Researcher: The target is an anti-sigma factor antagonist from Rhodospirillales: MDVRTREQNSSRPQDGAQAMDYAFEGRDKALTIHVSGRMTHSDYKGFRDILARINTDRPKITVFDLEKVEFVDSSALGMLLIVRDAAQQTETELVLKGASGQVAKLISISKLHKYFTLQ

The starting minibinder is: SPIEEMWRVKIGIAEKAIGHLAIPLYEAKENGDPDEDVNIWQAGLDQAQRERASYIRQLKAAQ

Co-folded model of the target and the binder:
């Protein structure tokens, strides 16, 4: 029987630009992170939560679902690479899924396929 | 103080991001990639460095 859980979070207080929202969905050996809003340097709390969850769950596959992400800035690329480093250390396959618009363009231009599995 | 610790955490995260961004930047330059490709990684590195500098100023102001 599959066990699926989902938790909803937000990465920063109400001051400033729209926050990165994220929800964890776990089942057996897979962790999915449903991300929405804007991924910027201000979202460090969210990235720390994500890193902690990967380390706790140690899933075989970790999926960033980017379908609802509207914007990623250049400093958030560094944060994604930190997550990749953590994924390698916990031996989880890291997948970026569902990017569109500006985010898909950034992924293409920065050639993120060299660092992540893209879906 | 809790405020100082917050800034130290942000500084550490920025420093780690700088380290990770330096690798794809170096590889793009070594491979002779077009300037536009190199500039994406350079912009990310420059932004992370600006963020680190800002957090350091904030830490000093909190002391």
């Amino acid at each position: 029987m599959d066990v699926r859980t989902r938790e909803q979070n937000s990465s920063r207080p109400q001051d400033g630009a729209q926050a990165m929202d994220y929800a964890f969905e776990g089942r057996d050996k897979a962790l999915t992170i449903h991300v929405s809003g804007r991924m910027t340097h201000s979202d460090y709390k969210g990235f720390r939560d994500i890193l902690a969850r990967i380390n706790t769950d140690r899933p075989k596959i970790t999926v960033f679902d980017l379908e609802k992400v509207e914007f990623v800035d250049s400093s958030a690329l560094g944060m994604l690479l930190i997550v990749r480093d953590a994924a390698q250390q916990t031996e989880t396959e890291l997948v970026l899924k569902g990017a569109s618009g500006q985010v898909a363009k950034l992924i293409s231009i920065s050639k993120l396929h060299k660092y992540f599995t893209l879906q | 103080s809790p405020i100082e610790e917050m800034w130290r955490v942000k500084i550490g995260i920025a420093e780690k991001a700088i380290g990770h961004l330096a690798i794809p930047l170096y590889e793009a330059k070594e491979n002779g990639d077009p300037d536009e490709d190199v500039n994406i990684w350079q912009a990310g590195l420059d932004q992370a460095q600006r963020e680190r500098a800002s957090y350091i100023r904030q830490l000093k102001a909190a002391q």

Modeller: Every structure and outcome here reflects a computed prediction of the interface, with nothing measured in a lab.

Researcher: What does I13→V + Y55→R do to the binder? I13, on helix 1, packs against target Y44 and R48; Y55, on helix 2, grazes target H41.

Modeller: The mutant underperforms the start in silico. It has no reliable pose, so neither change can be singled out.

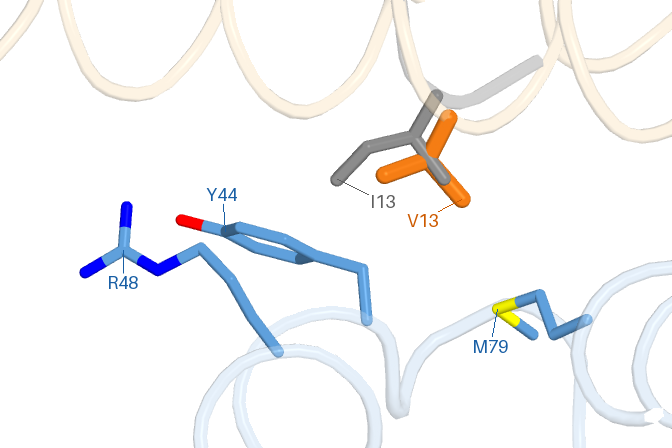
I13→V near target Y44, R48 and M79, with the old side chain gray, the new orange and target residues blue. Each close-up shows one of several predicted models, with close polar atoms joined by dashes; the text goes by what most predictions agree on, which may be fewer bonds.

Researcher: And A17→G + L21→S, on helix 1? Both residues touch target G78, and L21 also meets target L77.

Modeller: That is predicted to impair binding, leaving the placement uncertain. Both changes remove nonpolar surface, and glycine may loosen the helix.

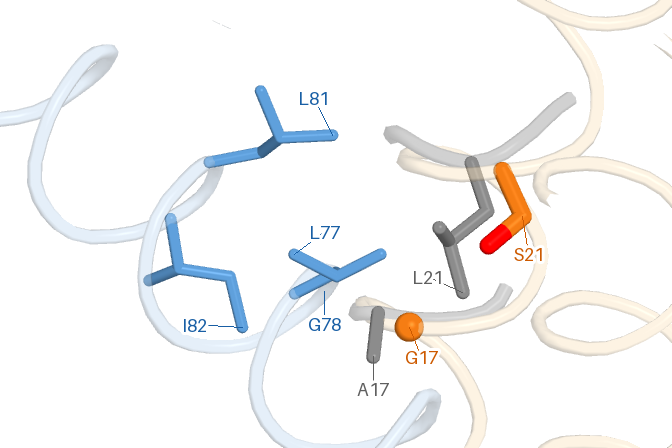
A17→G + L21→S overlaid on the earlier pose, near target L77, G78, L81 and I82.

Researcher: P24→A + E51→N? P24, on helix 1, rests against target Y115; E51, on helix 2, hydrogen-bonds to target H41 and S75.

Modeller: It underperforms in silico, without a dependable pose. Asparagine may be too short for glutamate's contacts.

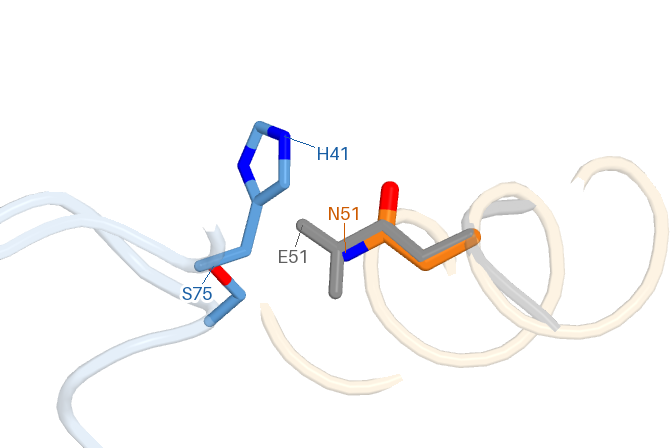
E51→N overlaid on the earlier pose, near target H41 and S75.

Researcher: What about P24→Y + A43→H? Proline meets target Y115, while A43, on helix 2, brushes target S74.

Modeller: Binding is predicted to suffer. Larger rings might crowd the interface, but no trustworthy structure shows this.

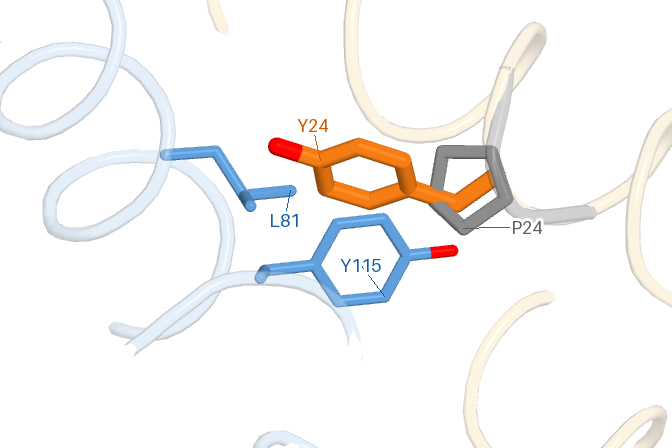
P24→Y overlaid on the earlier pose, near target L81 and Y115.

Researcher: H20→L + E51→F? H20, on helix 1, lies against target L81, I82 and D85; E51 bonds to target H41 and S75.

Modeller: This outperforms the start in silico and becomes the running best. L20 keeps target L81 and I82, and F51 packs against target H41. Binder L21 gains target L81, and binder D33 forms a salt bridge with target K111. Leucine plausibly suits that greasy patch better, though either change could be responsible.

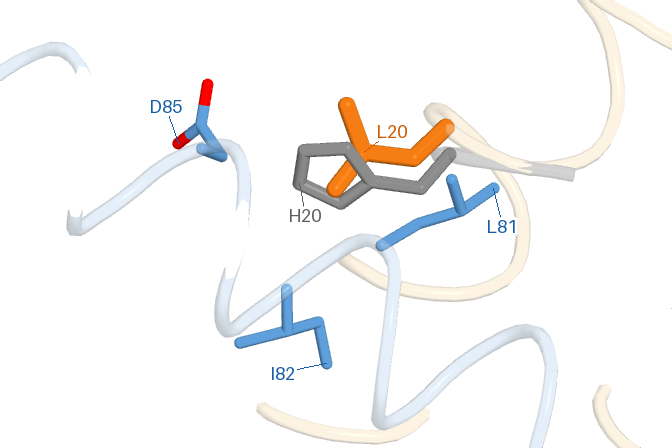
H20→L near target L81, I82 and D85.

Researcher: D33→S + G44→L? D33 makes that salt bridge from the binder's loop; G44, on helix 2, just reaches target S74.

Modeller: The pair is predicted to impair binding severely, and no clear pose emerges. Lost charge pairing or added bulk in this arrangement could explain it.

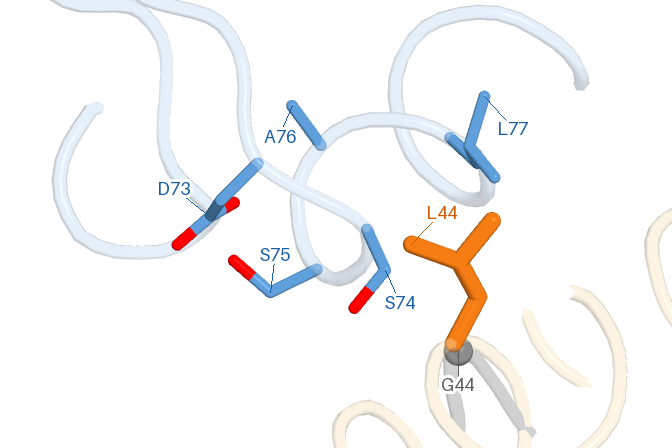
G44→L overlaid on the earlier pose, near target D73 through L77.

Researcher: How about L21→K + F51→L? L21 contacts target L77, G78 and L81; F51 contacts target H41.

Modeller: It greatly underperforms the running best in silico. The new contacts are uncertain, but burying lysine's charge among leucines is probably costly.

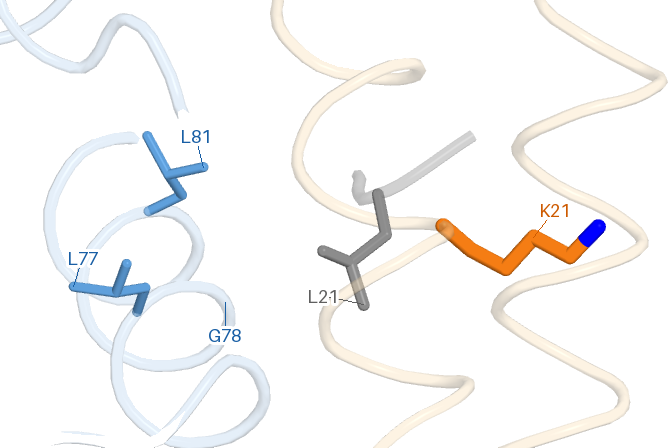
L21→K near target L77, G78 and L81.

Researcher: K16→M + Y55→I? K16, on helix 1, touches target I82 and pairs with target D85; Y55 now hydrogen-bonds to target H41.

Modeller: Predicted binding is heavily impaired, with no settled placement. Neither replacement can make those polar interactions, which may be why.

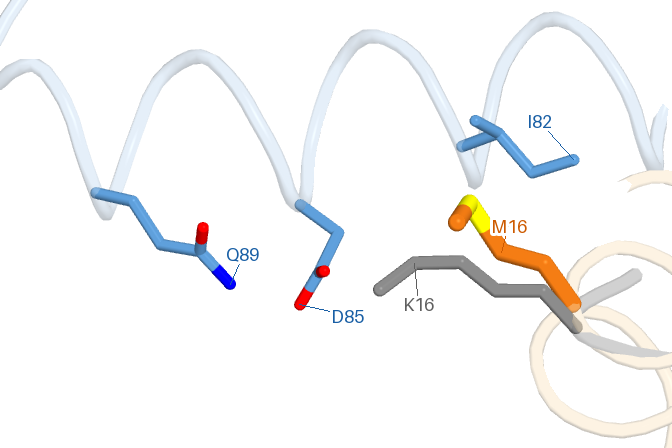
K16→M overlaid on the earlier pose, near target I82, D85 and Q89.

Researcher: And K10→N + D33→E? K10, on helix 1, leans on target Y44; D33 pairs with target K111.

Modeller: The mutant is about level in silico, so the running best stays. N10 touches and hydrogen-bonds to target Y44, and E33 keeps the salt bridge. Both roles seem preserved.

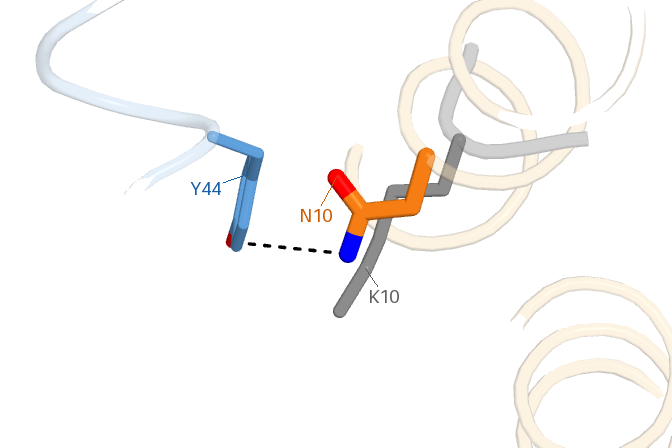
K10→N near target Y44.

Researcher: W41→L + Y55→S? W41, on helix 2, spans target L77, L81, S110, L112 and Y115; Y55 bonds to target H41.

Modeller: This is predicted to improve binding greatly and becomes the running best. The binder shifts: L41 meets target I109, S55 has no stable contact, and L20 leaves target I82 to occupy tryptophan's former patch. Binder M6 and V9 gain target Y44, and I13 gains target F47, while A17 and L21 lose some packing. Removing the bulky ring may let helix 1 seat better, though that change is not isolated.

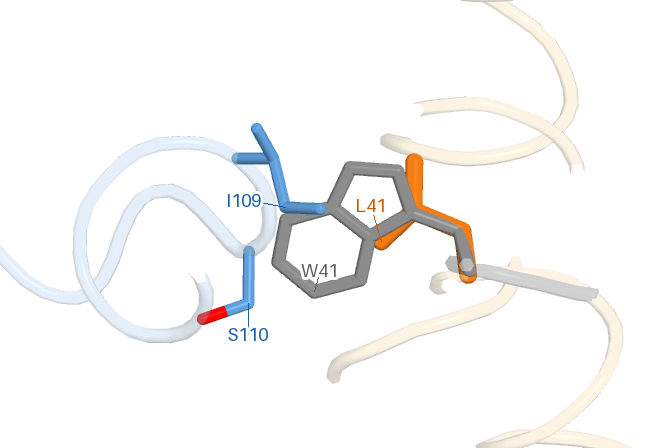
W41→L near target I109 and S110, with the old binder overlaid on the new pose.

Researcher: K10→S + L20→Y? K10 touches target Y44; L20 now covers target L77, L81, S110, L112 and Y115.

Modeller: In silico, it underperforms. S10 loses its contact. Y20 hydrogen-bonds to the target backbone at S110 and K111 but gives up target L77. The new bonds apparently fail to repay the lost packing.

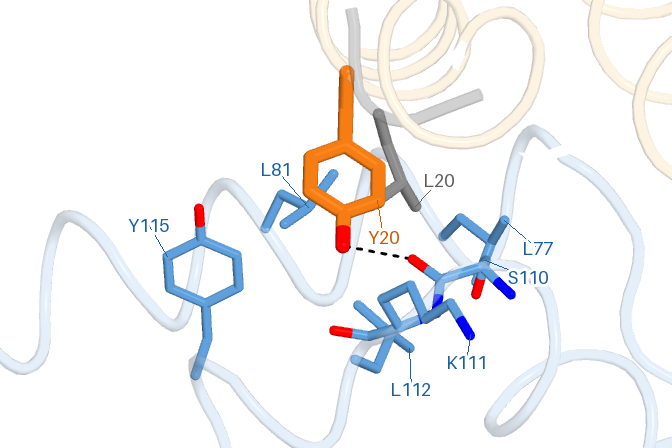
L20→Y near target L77, L81, S110, K111, L112 and Y115.

Researcher: What of I13→F + L21→M? I13 sits among target F47, S75, G78, M79 and I82; L21 skims target S74, L77 and S110.

Modeller: These changes are predicted to impair binding. F13 meets target Y44, M79 and I82 but misses the rest of isoleucine's site, and M21 reaches target S74 and L106. Binder V9, L20 and Q47 also lose contacts. The rigid ring may fit less well than branched isoleucine.

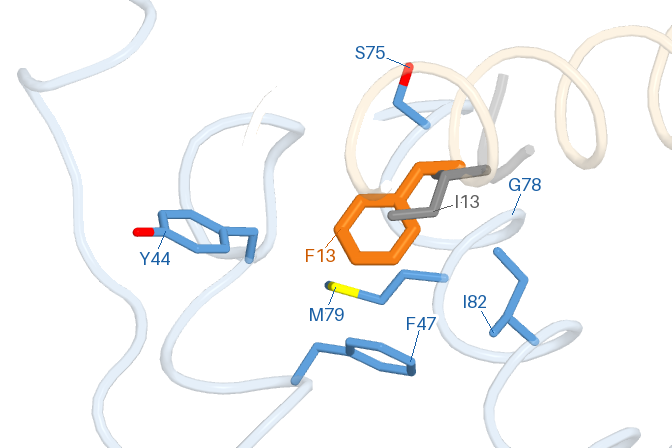
I13→F near target Y44, F47, S75, G78, M79 and I82.

Researcher: D37→V + Q47→N, on helix 2? D37 pairs with target K105 and touches target I109; Q47 hydrogen-bonds to target D73, S74 and S75.

Modeller: The mutant underperforms in silico. The pose moves, putting V37 against target S110 and K111 and N47 against target S75, while binder M6, V9 and K10 leave target Y44. The lost polar links probably helped hold the alignment.

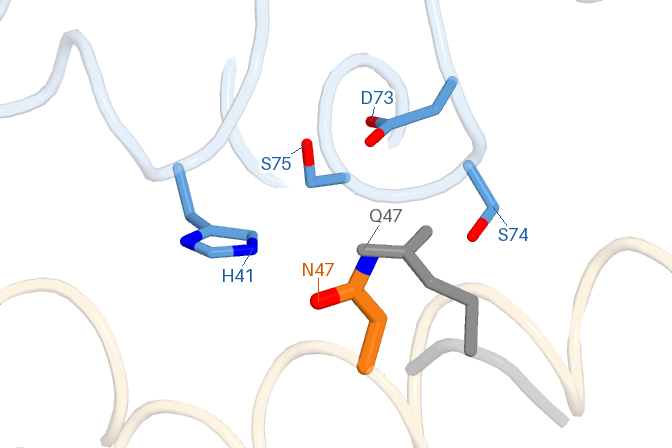
Q47→N near target H41, D73, S74 and S75.

Researcher: L41→F + Q47→L? L41 rests on target I109, and Q47 makes those same hydrogen bonds.

Modeller: It underperforms by a wide margin in silico and cannot be placed reliably. Leucine's side chain cannot hydrogen-bond, and a ring at binder position 41 may bring back crowding.

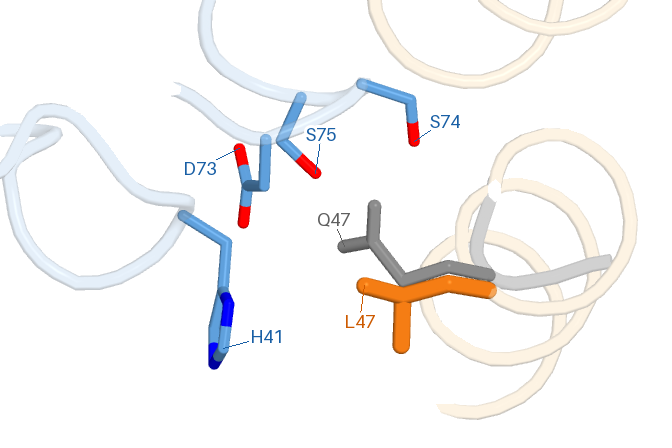
Q47→L overlaid on the earlier pose, near target H41, D73, S74 and S75.

Researcher: And G44→L + S55→Y? The G44 backbone hydrogen-bonds to target S74; S55 has no consistent partner.

Modeller: The pair is predicted to improve binding and becomes the running best. L44 packs against target D73, S74 and L106, Y55 grazes target H41 and S75, and Q47 loses its bond to target D73. G44→L fared poorly alongside D33→S, so perhaps the shifted pose offers leucine a gap to fill, although the accompanying change also differs.

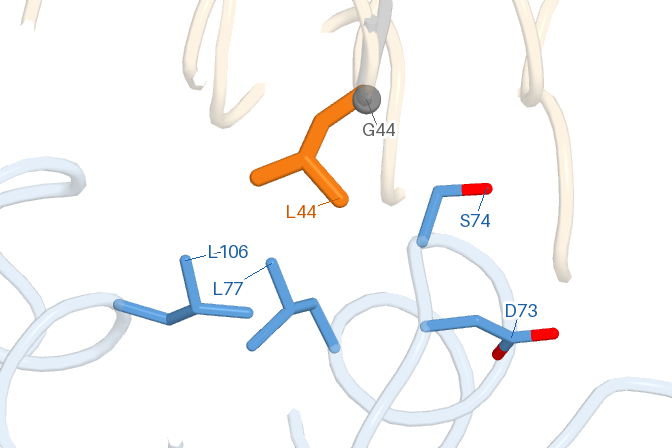
G44→L near target D73, S74, L77 and L106.

Researcher: P24→A + Q47→E? P24 now touches target S110 and K111; Q47 bonds to the side chain and backbone of target S74.

Modeller: Predicted binding is essentially unchanged, and neither change is kept. A24 retains target S110. E47 brings a like charge near target D73, which L44 no longer touches, but preserves the hydrogen bonds, perhaps explaining the tolerance.

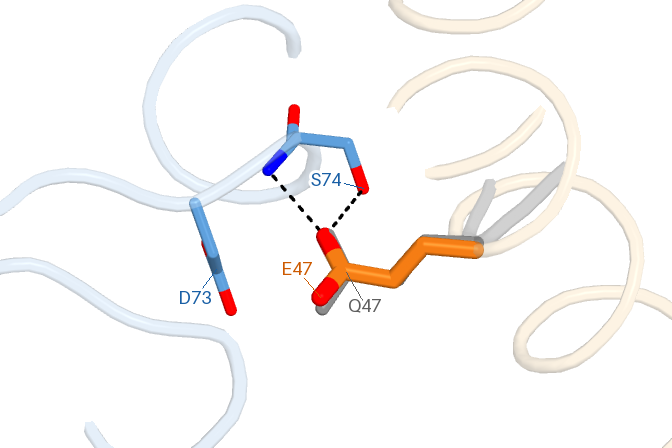
Q47→E near target D73 and S74.

Researcher: P24→Y + F51→T? Proline lies against target S110 and K111, phenylalanine against target H41.

Modeller: This underperforms the running best in silico. Y24 keeps proline's partners and hydrogen-bonds to target Y115, but L20 loses target S110 and L112. T51 leaves target H41 and only brushes target S75. Lost packing at either site could outweigh the new bond.

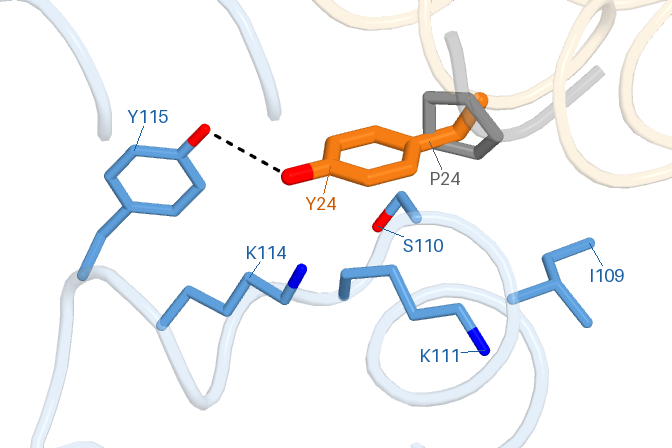
P24→Y near target I109, S110, K111, K114 and Y115.

Researcher: Which design is best overall?

Modeller: The one carrying H20→L + W41→L + G44→L + E51→F, with Y55 restored. It greatly outperforms the start in silico, with a confidently predicted interface: SPIEEMWRVKIGIAEKAIGLLAIPLYEAKENGDPDEDVNILQALLDQAQRFRASYIRQLKAAQ

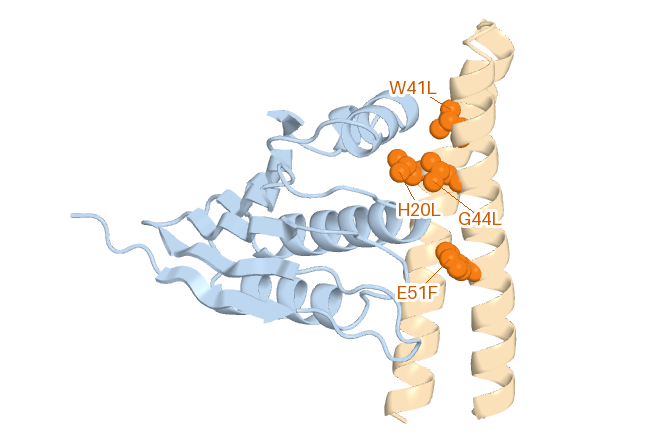
The final complex, with the target pale blue, the binder pale orange and side chains differing from the start as orange spheres.

Researcher: What does this target want from a binder?

Modeller: The predictions favor an aliphatic core on helix 1: isoleucine at 13 against target F47, M79 and I82, and leucine at 20 against target L77, L81, L112 and Y115. Binder M6, V9 and K10 cover target Y44. On helix 2, they favor leucine at 41 by target I109, leucine at 44 by target L106 when the pose allows, and phenylalanine at 51 against target H41.

Around that core, they favor K16 paired with target D85, D37 paired with target K105, and glutamine or glutamate at 47 hydrogen-bonding to target S74. They argue against aromatic rings at binder positions 13, 20 and 41, polar residues at 21, smaller side chains at 51, and removing those polar links. Since the changes come in pairs, each single-position preference remains an inference.